Side-chain preferences of a minibinder against a DUF3107 protein

The target is a DUF3107 domain-containing protein from Micrococcaceae: MEIKIGVRHIAREIIVETSEAKEILMEKVSKAIEDGSLLQIMDDKGNTTLIPGAQIGYVELGSDAKRHVGFGIGA

The starting design is a 73-residue minibinder: SPGRSIPFHFPALRNYDEREVRRLYERDLARFAGRPATRREIRALLRVAREYRAGLSAREMMRRIVAIYEAAQ

Computed backbone of the complex, before any changes:
């Protein structure tokens, strides 16, 4: 699943490919927005993305199973 | 991946300019659904935006937006 985060004053989106459930991401996003706390997302490569909730302008919860054709081979 | 992301605009909803929010919803839902958004769909989304400004939690706002998008599929 892909999640896109628009950060205030930064034109470039942050795009994270994650295996976290949609409902879990919604909980994390809403908490970060309400509390001004860190939004923490673990990507499929094991990397962690941290975004201050006060800096989030928008979030897009991306596509489910239908992605690009073909599963990448070692790229 | 075309048309499957559900957007949530937090600063725009809090600084509500109904014309701007309506334009964003018209664009975003049409991209998601692959067709123009209906008047009913846009009215539902604008109601959620107004409720959010009036104190609806971000969690509940996001849940209601998702329900509208899923019903539009």
């Amino acid at each position: 699943m892909e999640i896109k985060i628009g950060v205030r004053h930064i034109a470039r989106e942050i795009i994270v490919e994650t295996s976290e459930a949609k409902e879990i991401l919604m909980e994390k996003v809403s908490k970060a927005i309400e509390d001004g706390s860190l939004l923490q997302i673990m990507d499929d490569k094991g990397n962690t993305t941290l975004i201050p909730g006060a800096q989030i302008g928008y979030v897009e919860l991306g596509s489910d199973a239908k992605r690009h054709v073909g599963f990448g081979i070692g790229a | 991946s075309p048309g499957r992301s559900i957007p949530f605009h937090f600063p725009a909803l809090r600084n509500y300019d109904e014309r701007e929010v309506r334009r964003l919803y018209e664009r975003d839902l049409a991209r998601f659904a692959g067709r123009p958004a209906t008047r009913r769909e846009i009215r539902a989304l604008l109601r959620v935006a107004r409720e959010y400004r009036a104190g609806l939690s971000a969690r509940e706002m996001m849940r209601r937006i998702v329900a509208i998008y899923e019903a539009a599929q």

The site has two parts. The binder's strand pairs with the target strand running from Gly57 to Ser63, while its fourth helix lies against a target helix bearing Lys22, Met26, Glu27, Val29, Ser30, Ile33 and Glu34. All structures and binding effects described here are computed predictions, not experimental measurements. Each mutant is built on and compared with the template, meaning the best design so far.

The first mutant, P7S/A12E, changes strand residue Pro7, which rests on target Glu60, and first-helix Ala12, which has no stable contact. With both in place, the binder is predicted to bind far better, and this becomes the template. Ser7 only grazes target Val59 and Glu60, and Glu12 finds no partner. Removing proline may let the strand pair more regularly, although neither mutation is tested alone.

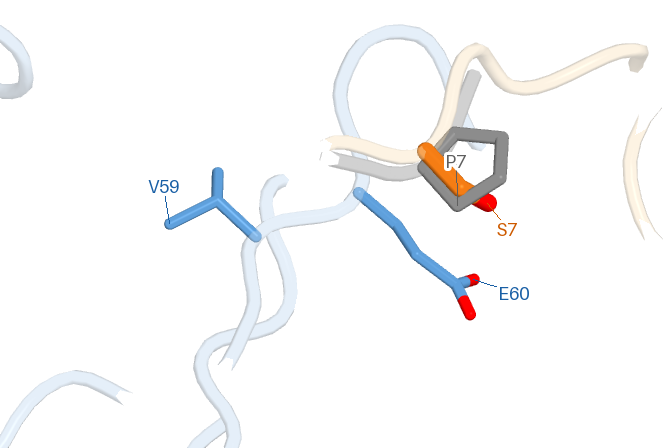
P7S beside target Val59 and Glu60, with the old side chain gray, the new one orange and target residues blue. Throughout, dashed lines are the polar contacts of just the one model drawn; the discussion ignores those that don't recur across predictions.

S5Y replaces a strand serine that brushes target residues Glu60 to Ser63. It is a predicted gain for binding and is carried forward. Tyr5 hydrogen-bonds to target Glu2 and lies across Glu2, Lys4, Glu60, Leu61 and Gly62. Its ring probably covers sheet surface that serine cannot reach, while its hydroxyl suits the polar surroundings.

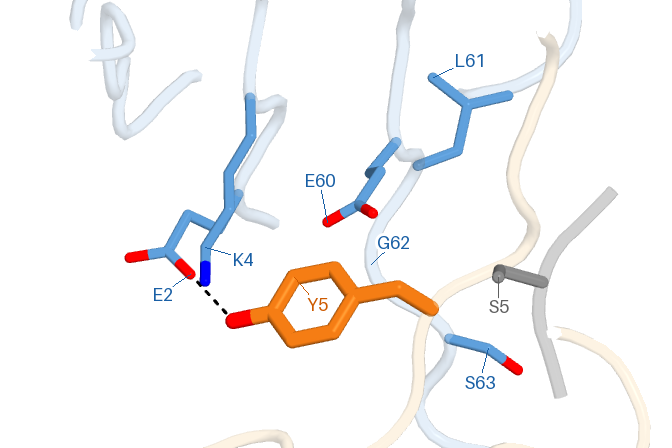
S5Y with target Glu2, Lys4 and Glu60 to Ser63.

M62L alters a fourth-helix methionine seated against target Met26, Val29 and Ser30. When leucine is put there, predicted affinity falls, and the template stands. Leu62 touches the same three residues, so the contacts alone do not explain the loss; a branched side chain may fit less closely than flexible methionine.

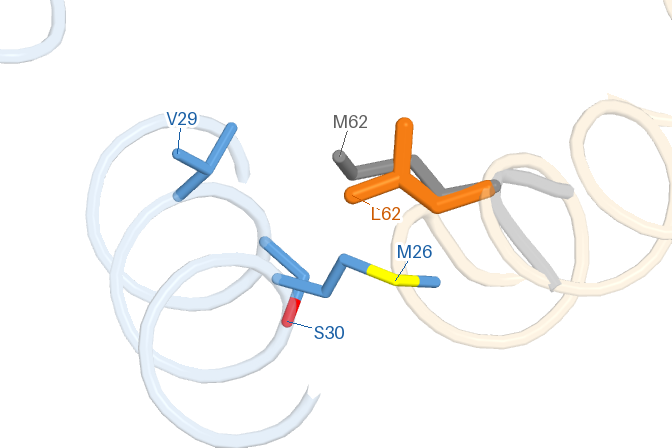
M62L with target Met26, Val29 and Ser30.

F32L/A58Y changes second-helix Phe32, which skims target Ser63, and fourth-helix Ala58, which sits against target Ser30 and Glu34 and makes a backbone hydrogen bond to the latter. Modelled binding goes down sharply, and the mutant is set aside. It cannot be placed reliably on the target. Tyrosine may be too bulky where the helices meet, though Leu32 could also contribute.

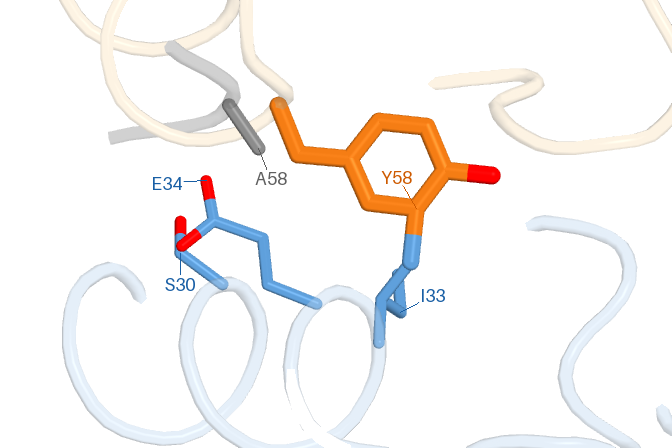
A58Y with target Ser30, Ile33 and Glu34.

F10D/R59A replaces loop residue Phe10, nestled among target Val29, Ile33, Ile56 and Val59, and fourth-helix Arg59, which forms a salt bridge with target Glu27. Taken together, the mutations strongly disfavor predicted binding and are dropped. Asp10 keeps only the backbone hydrogen bond to target Gly57, and Ala59 loses the bridge. A charge in a hydrophobic patch is probably costly, but the two effects cannot be separated.

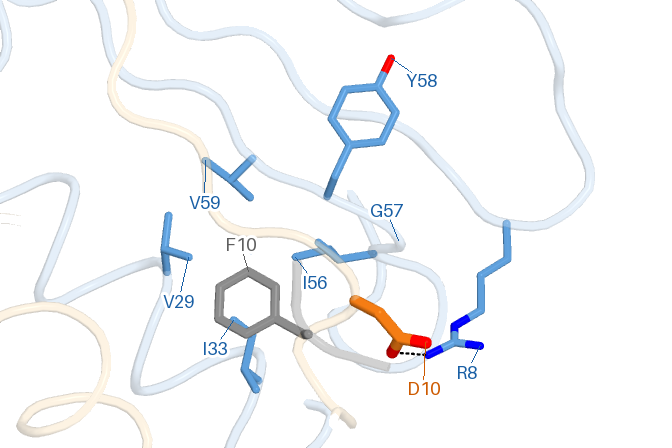
F10D with target residues including Val29, Ile33, Ile56 and Val59.

F10L/A30I changes the same phenylalanine along with second-helix Ala30, which has no lasting contact. With this pair, the binder is expected to bind worse, so the template remains. Leu10 retains target Ile33, Ile56 and Gly57 but loses Val29 and Val59, while Ile30 engages nothing. Leucine's shape may suit the patch less well, or Ile30 may disturb the binder's fold.

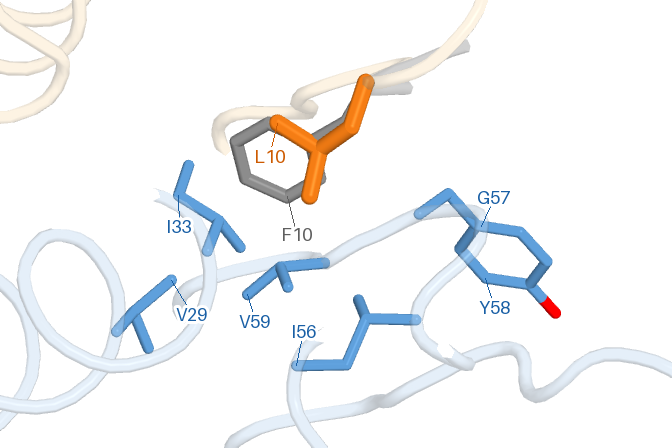
F10L with target Val29, Ile33 and Ile56 to Val59.

P2L/P36L replaces two loop prolines, neither in steady contact with the target. The pair amounts to a large loss for predicted binding and is not kept. No dependable bound arrangement emerges, so contacts offer no explanation. One or both prolines may help hold the binder's shape.

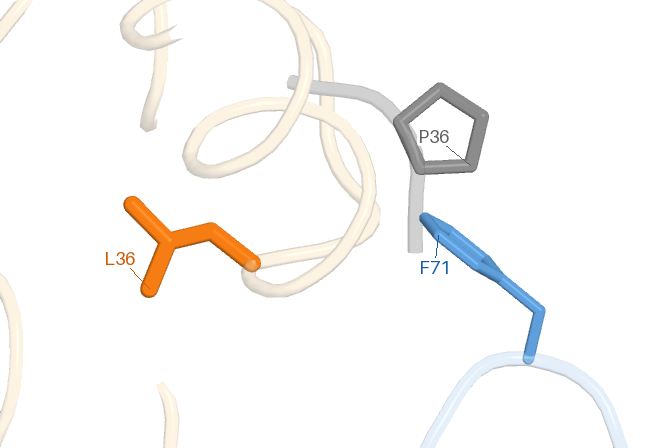
P36L near target Phe71, with the mutant superimposed on the template's pose.

P36I/A58G changes one of those prolines and the alanine facing target Ser30 and Glu34. When both enter the binder, computed affinity falls steeply, and the template is retained. The binding geometry is again uncertain. Glycine removes a packing methyl group and tends to destabilize helices, but losing Pro36 could equally be responsible.

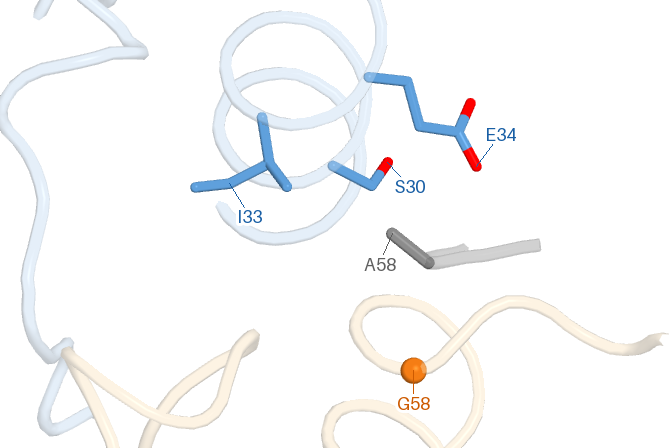
A58G with target Ser30, Ile33 and Glu34, superimposed on the template's pose.

Y5L replaces the strand tyrosine that spans target Glu2, Lys4 and Glu60 to Gly62. Predicted binding goes down a long way, so tyrosine stays. Leu5 reaches only Lys4 and Glu60 and cannot hydrogen-bond to Glu2. Hydrophobicity alone appears a poor substitute for a broad ring with a polar tip.

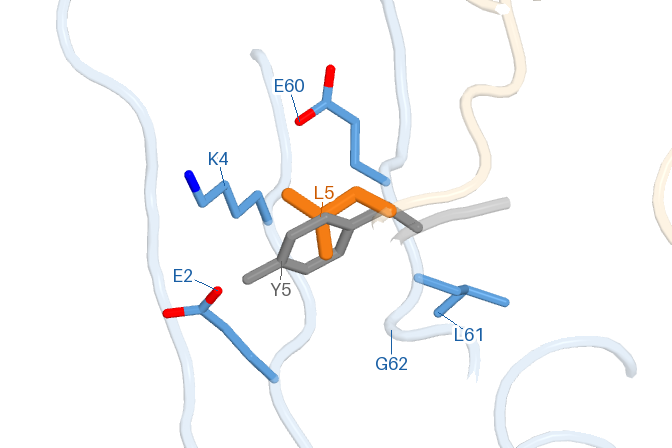
Y5L with target Glu2, Lys4 and Glu60 to Gly62.

I6V/F10W alters strand residue Ile6, whose backbone pairs with target Leu61, and Phe10 in the hydrophobic patch. As a pair, these appear to disfavor binding in the model and are discarded. Val6 preserves the pairing, and Trp10 keeps all of phenylalanine's partners while adding target Tyr58. The contacts therefore do not account for the decline.

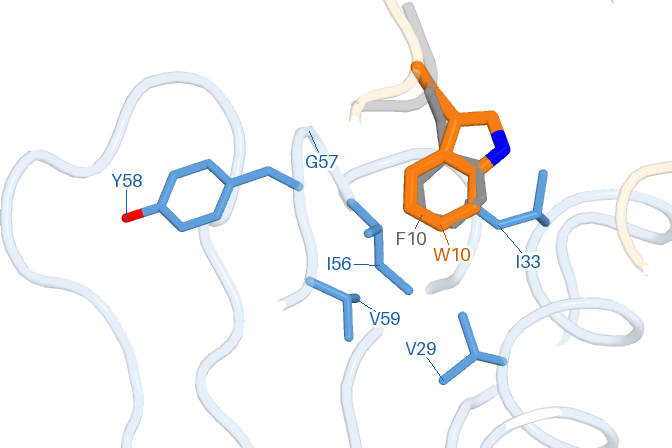
F10W with target Val29, Ile33 and Ile56 to Val59.

R59K/M62I changes two fourth-helix residues, the arginine bridging to target Glu27 and the methionine against target Met26, Val29 and Ser30. With these in place, the binder is predicted to bind far worse, and neither is adopted. Lys59 maintains the bridge, whereas Ile62 loses Ser30. Branching at position 62 is a plausible cause, though lysine may share responsibility.

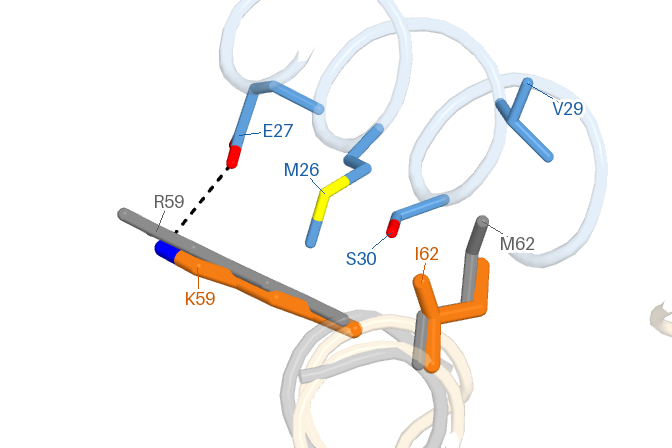
R59K/M62I with target Met26, Glu27, Val29 and Ser30.

N15R/V66E replaces first-helix Asn15, which has no stable contact, and fourth-helix Val66, which leans on target Met26. The result is a predicted gain for binding and becomes the template. Glu66 still touches Met26 and adds a salt bridge to target Lys22, while Arg15 has no steady partner. A longer polar side chain may suit position 66, but an indirect effect of Arg15 is also possible.

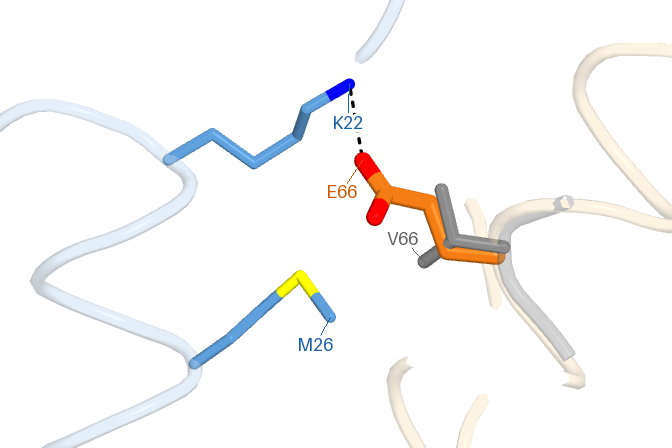
V66E with target Lys22 and Met26.

S57T/E66K changes loop residue Ser57, lightly touching target Glu34, and the new glutamate beside target Lys22 and Met26. When both are introduced, predicted affinity roughly holds, and the template is unchanged. Thr57 remains peripheral and Lys66 lies against Lys22 and Met26, but the salt bridges from binder positions 66 and 70 to Lys22 disappear. This suggests that those bridges are dispensable.

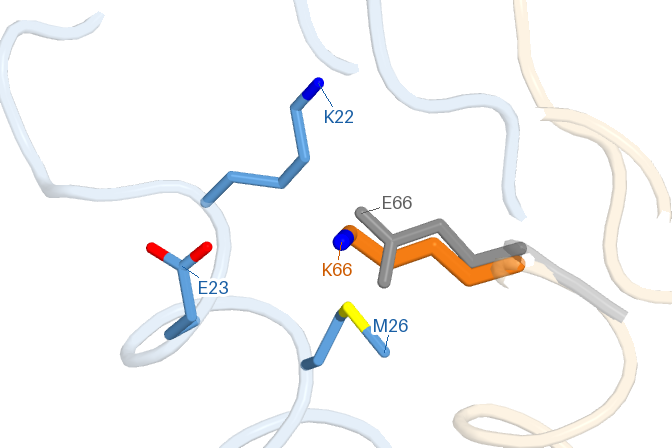
E66K with target Lys22, Glu23 and Met26.

M62V replaces the methionine covering target Met26, Val29 and Ser30. Computed binding goes down markedly, and methionine is kept. Val62 reaches only Met26, and binder Ala58 also loses contact with Ser30. As with leucine and isoleucine, the likely lesson is that this surface prefers a long, unbranched side chain.

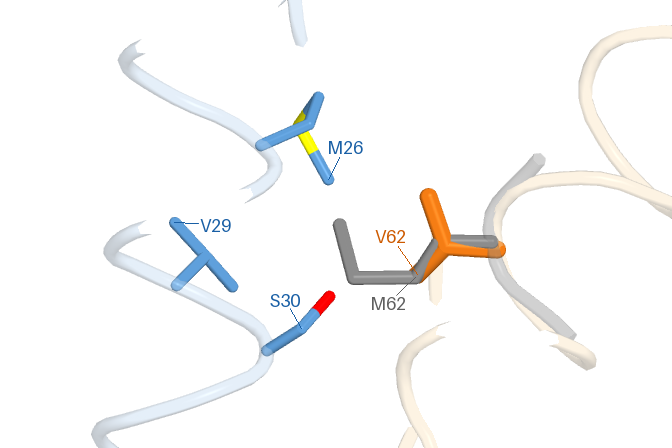
M62V with target Met26, Val29 and Ser30.

F10I/E70D changes Phe10 in the hydrophobic patch and fourth-helix Glu70, which bridges to target Lys22 and hydrogen-bonds to target Ser63. Taken together, they appear about neutral for predicted binding, and the template stays. Ile10 retains only target Ile33 and the backbone bond to Gly57, while Asp70 scarcely reaches Lys22. The contacts do not explain this tolerance, which suggests that position 10 need not be aromatic.

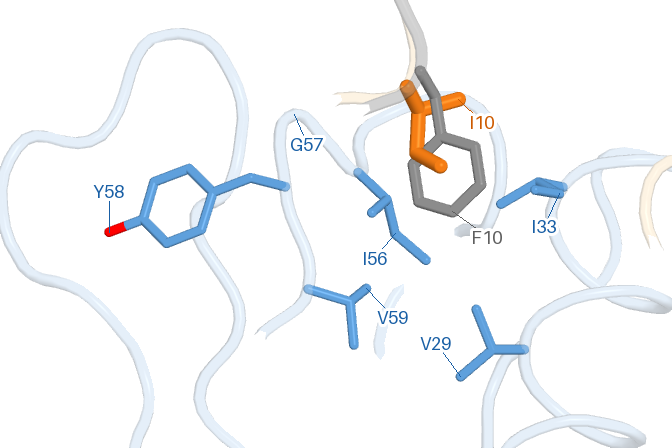
F10I with target Val29, Ile33 and Ile56 to Val59.

R4S/Y5V alters strand residues Arg4, whose backbone pairs with target Ser63, and Tyr5, which covers target Glu2, Lys4 and Glu60 to Gly62. With both changes, the binder is expected to bind worse, and they are not retained. Ser4 preserves the pairing, but Val5 touches only Glu60. Losing tyrosine is the likely cause, given Y5L, although R4S is not tested separately.

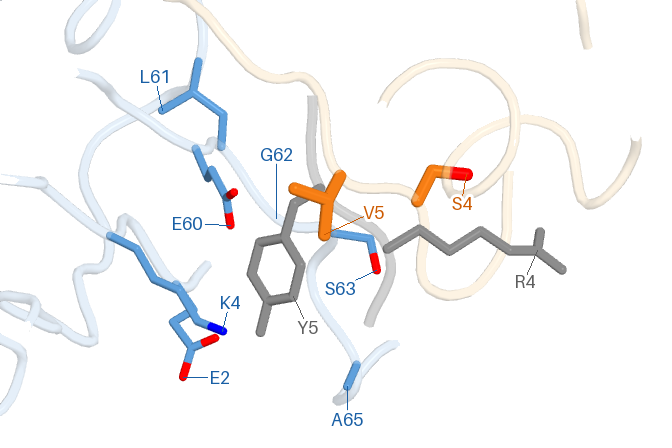
R4S/Y5V with target residues including Glu2, Lys4, Glu60 and Ser63.

The best design, predicted to bind far better than the start, carries S5Y/P7S/A12E/N15R/V66E: SPGRYISFHFPELRRYDEREVRRLYERDLARFAGRPATRREIRALLRVAREYRAGLSAREMMRRIEAIYEAAQ

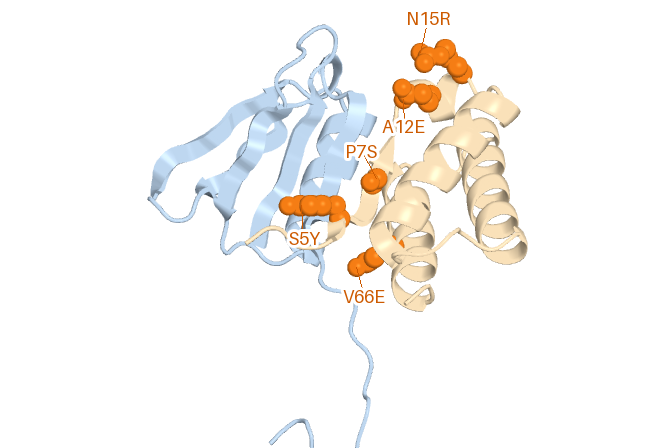
The final complex, with the target pale blue, the binder pale orange and side chains that differ from the start as orange spheres.

The predictions favor a binder whose backbone at positions 4, 6, 8 and 10 pairs with target Ser63, Leu61, Val59 and Gly57. Along this stretch they prefer tyrosine at position 5 to serine or aliphatic residues, and probably serine at 7 to proline. Position 10 appears to want a hydrophobic side chain: phenylalanine serves and isoleucine is tolerated, whereas double mutants carrying leucine, tryptophan or especially aspartate fare worse.

Against the target helix, the predictions favor methionine at binder position 62 over branched replacements. Less certainly, they support keeping a small alanine at 58, arginine at 59 opposite target Glu27, and a long polar residue of either charge at 66. Tyrosine or glycine at 58 and replacement of the loop prolines are best avoided, although that evidence comes only from paired mutations.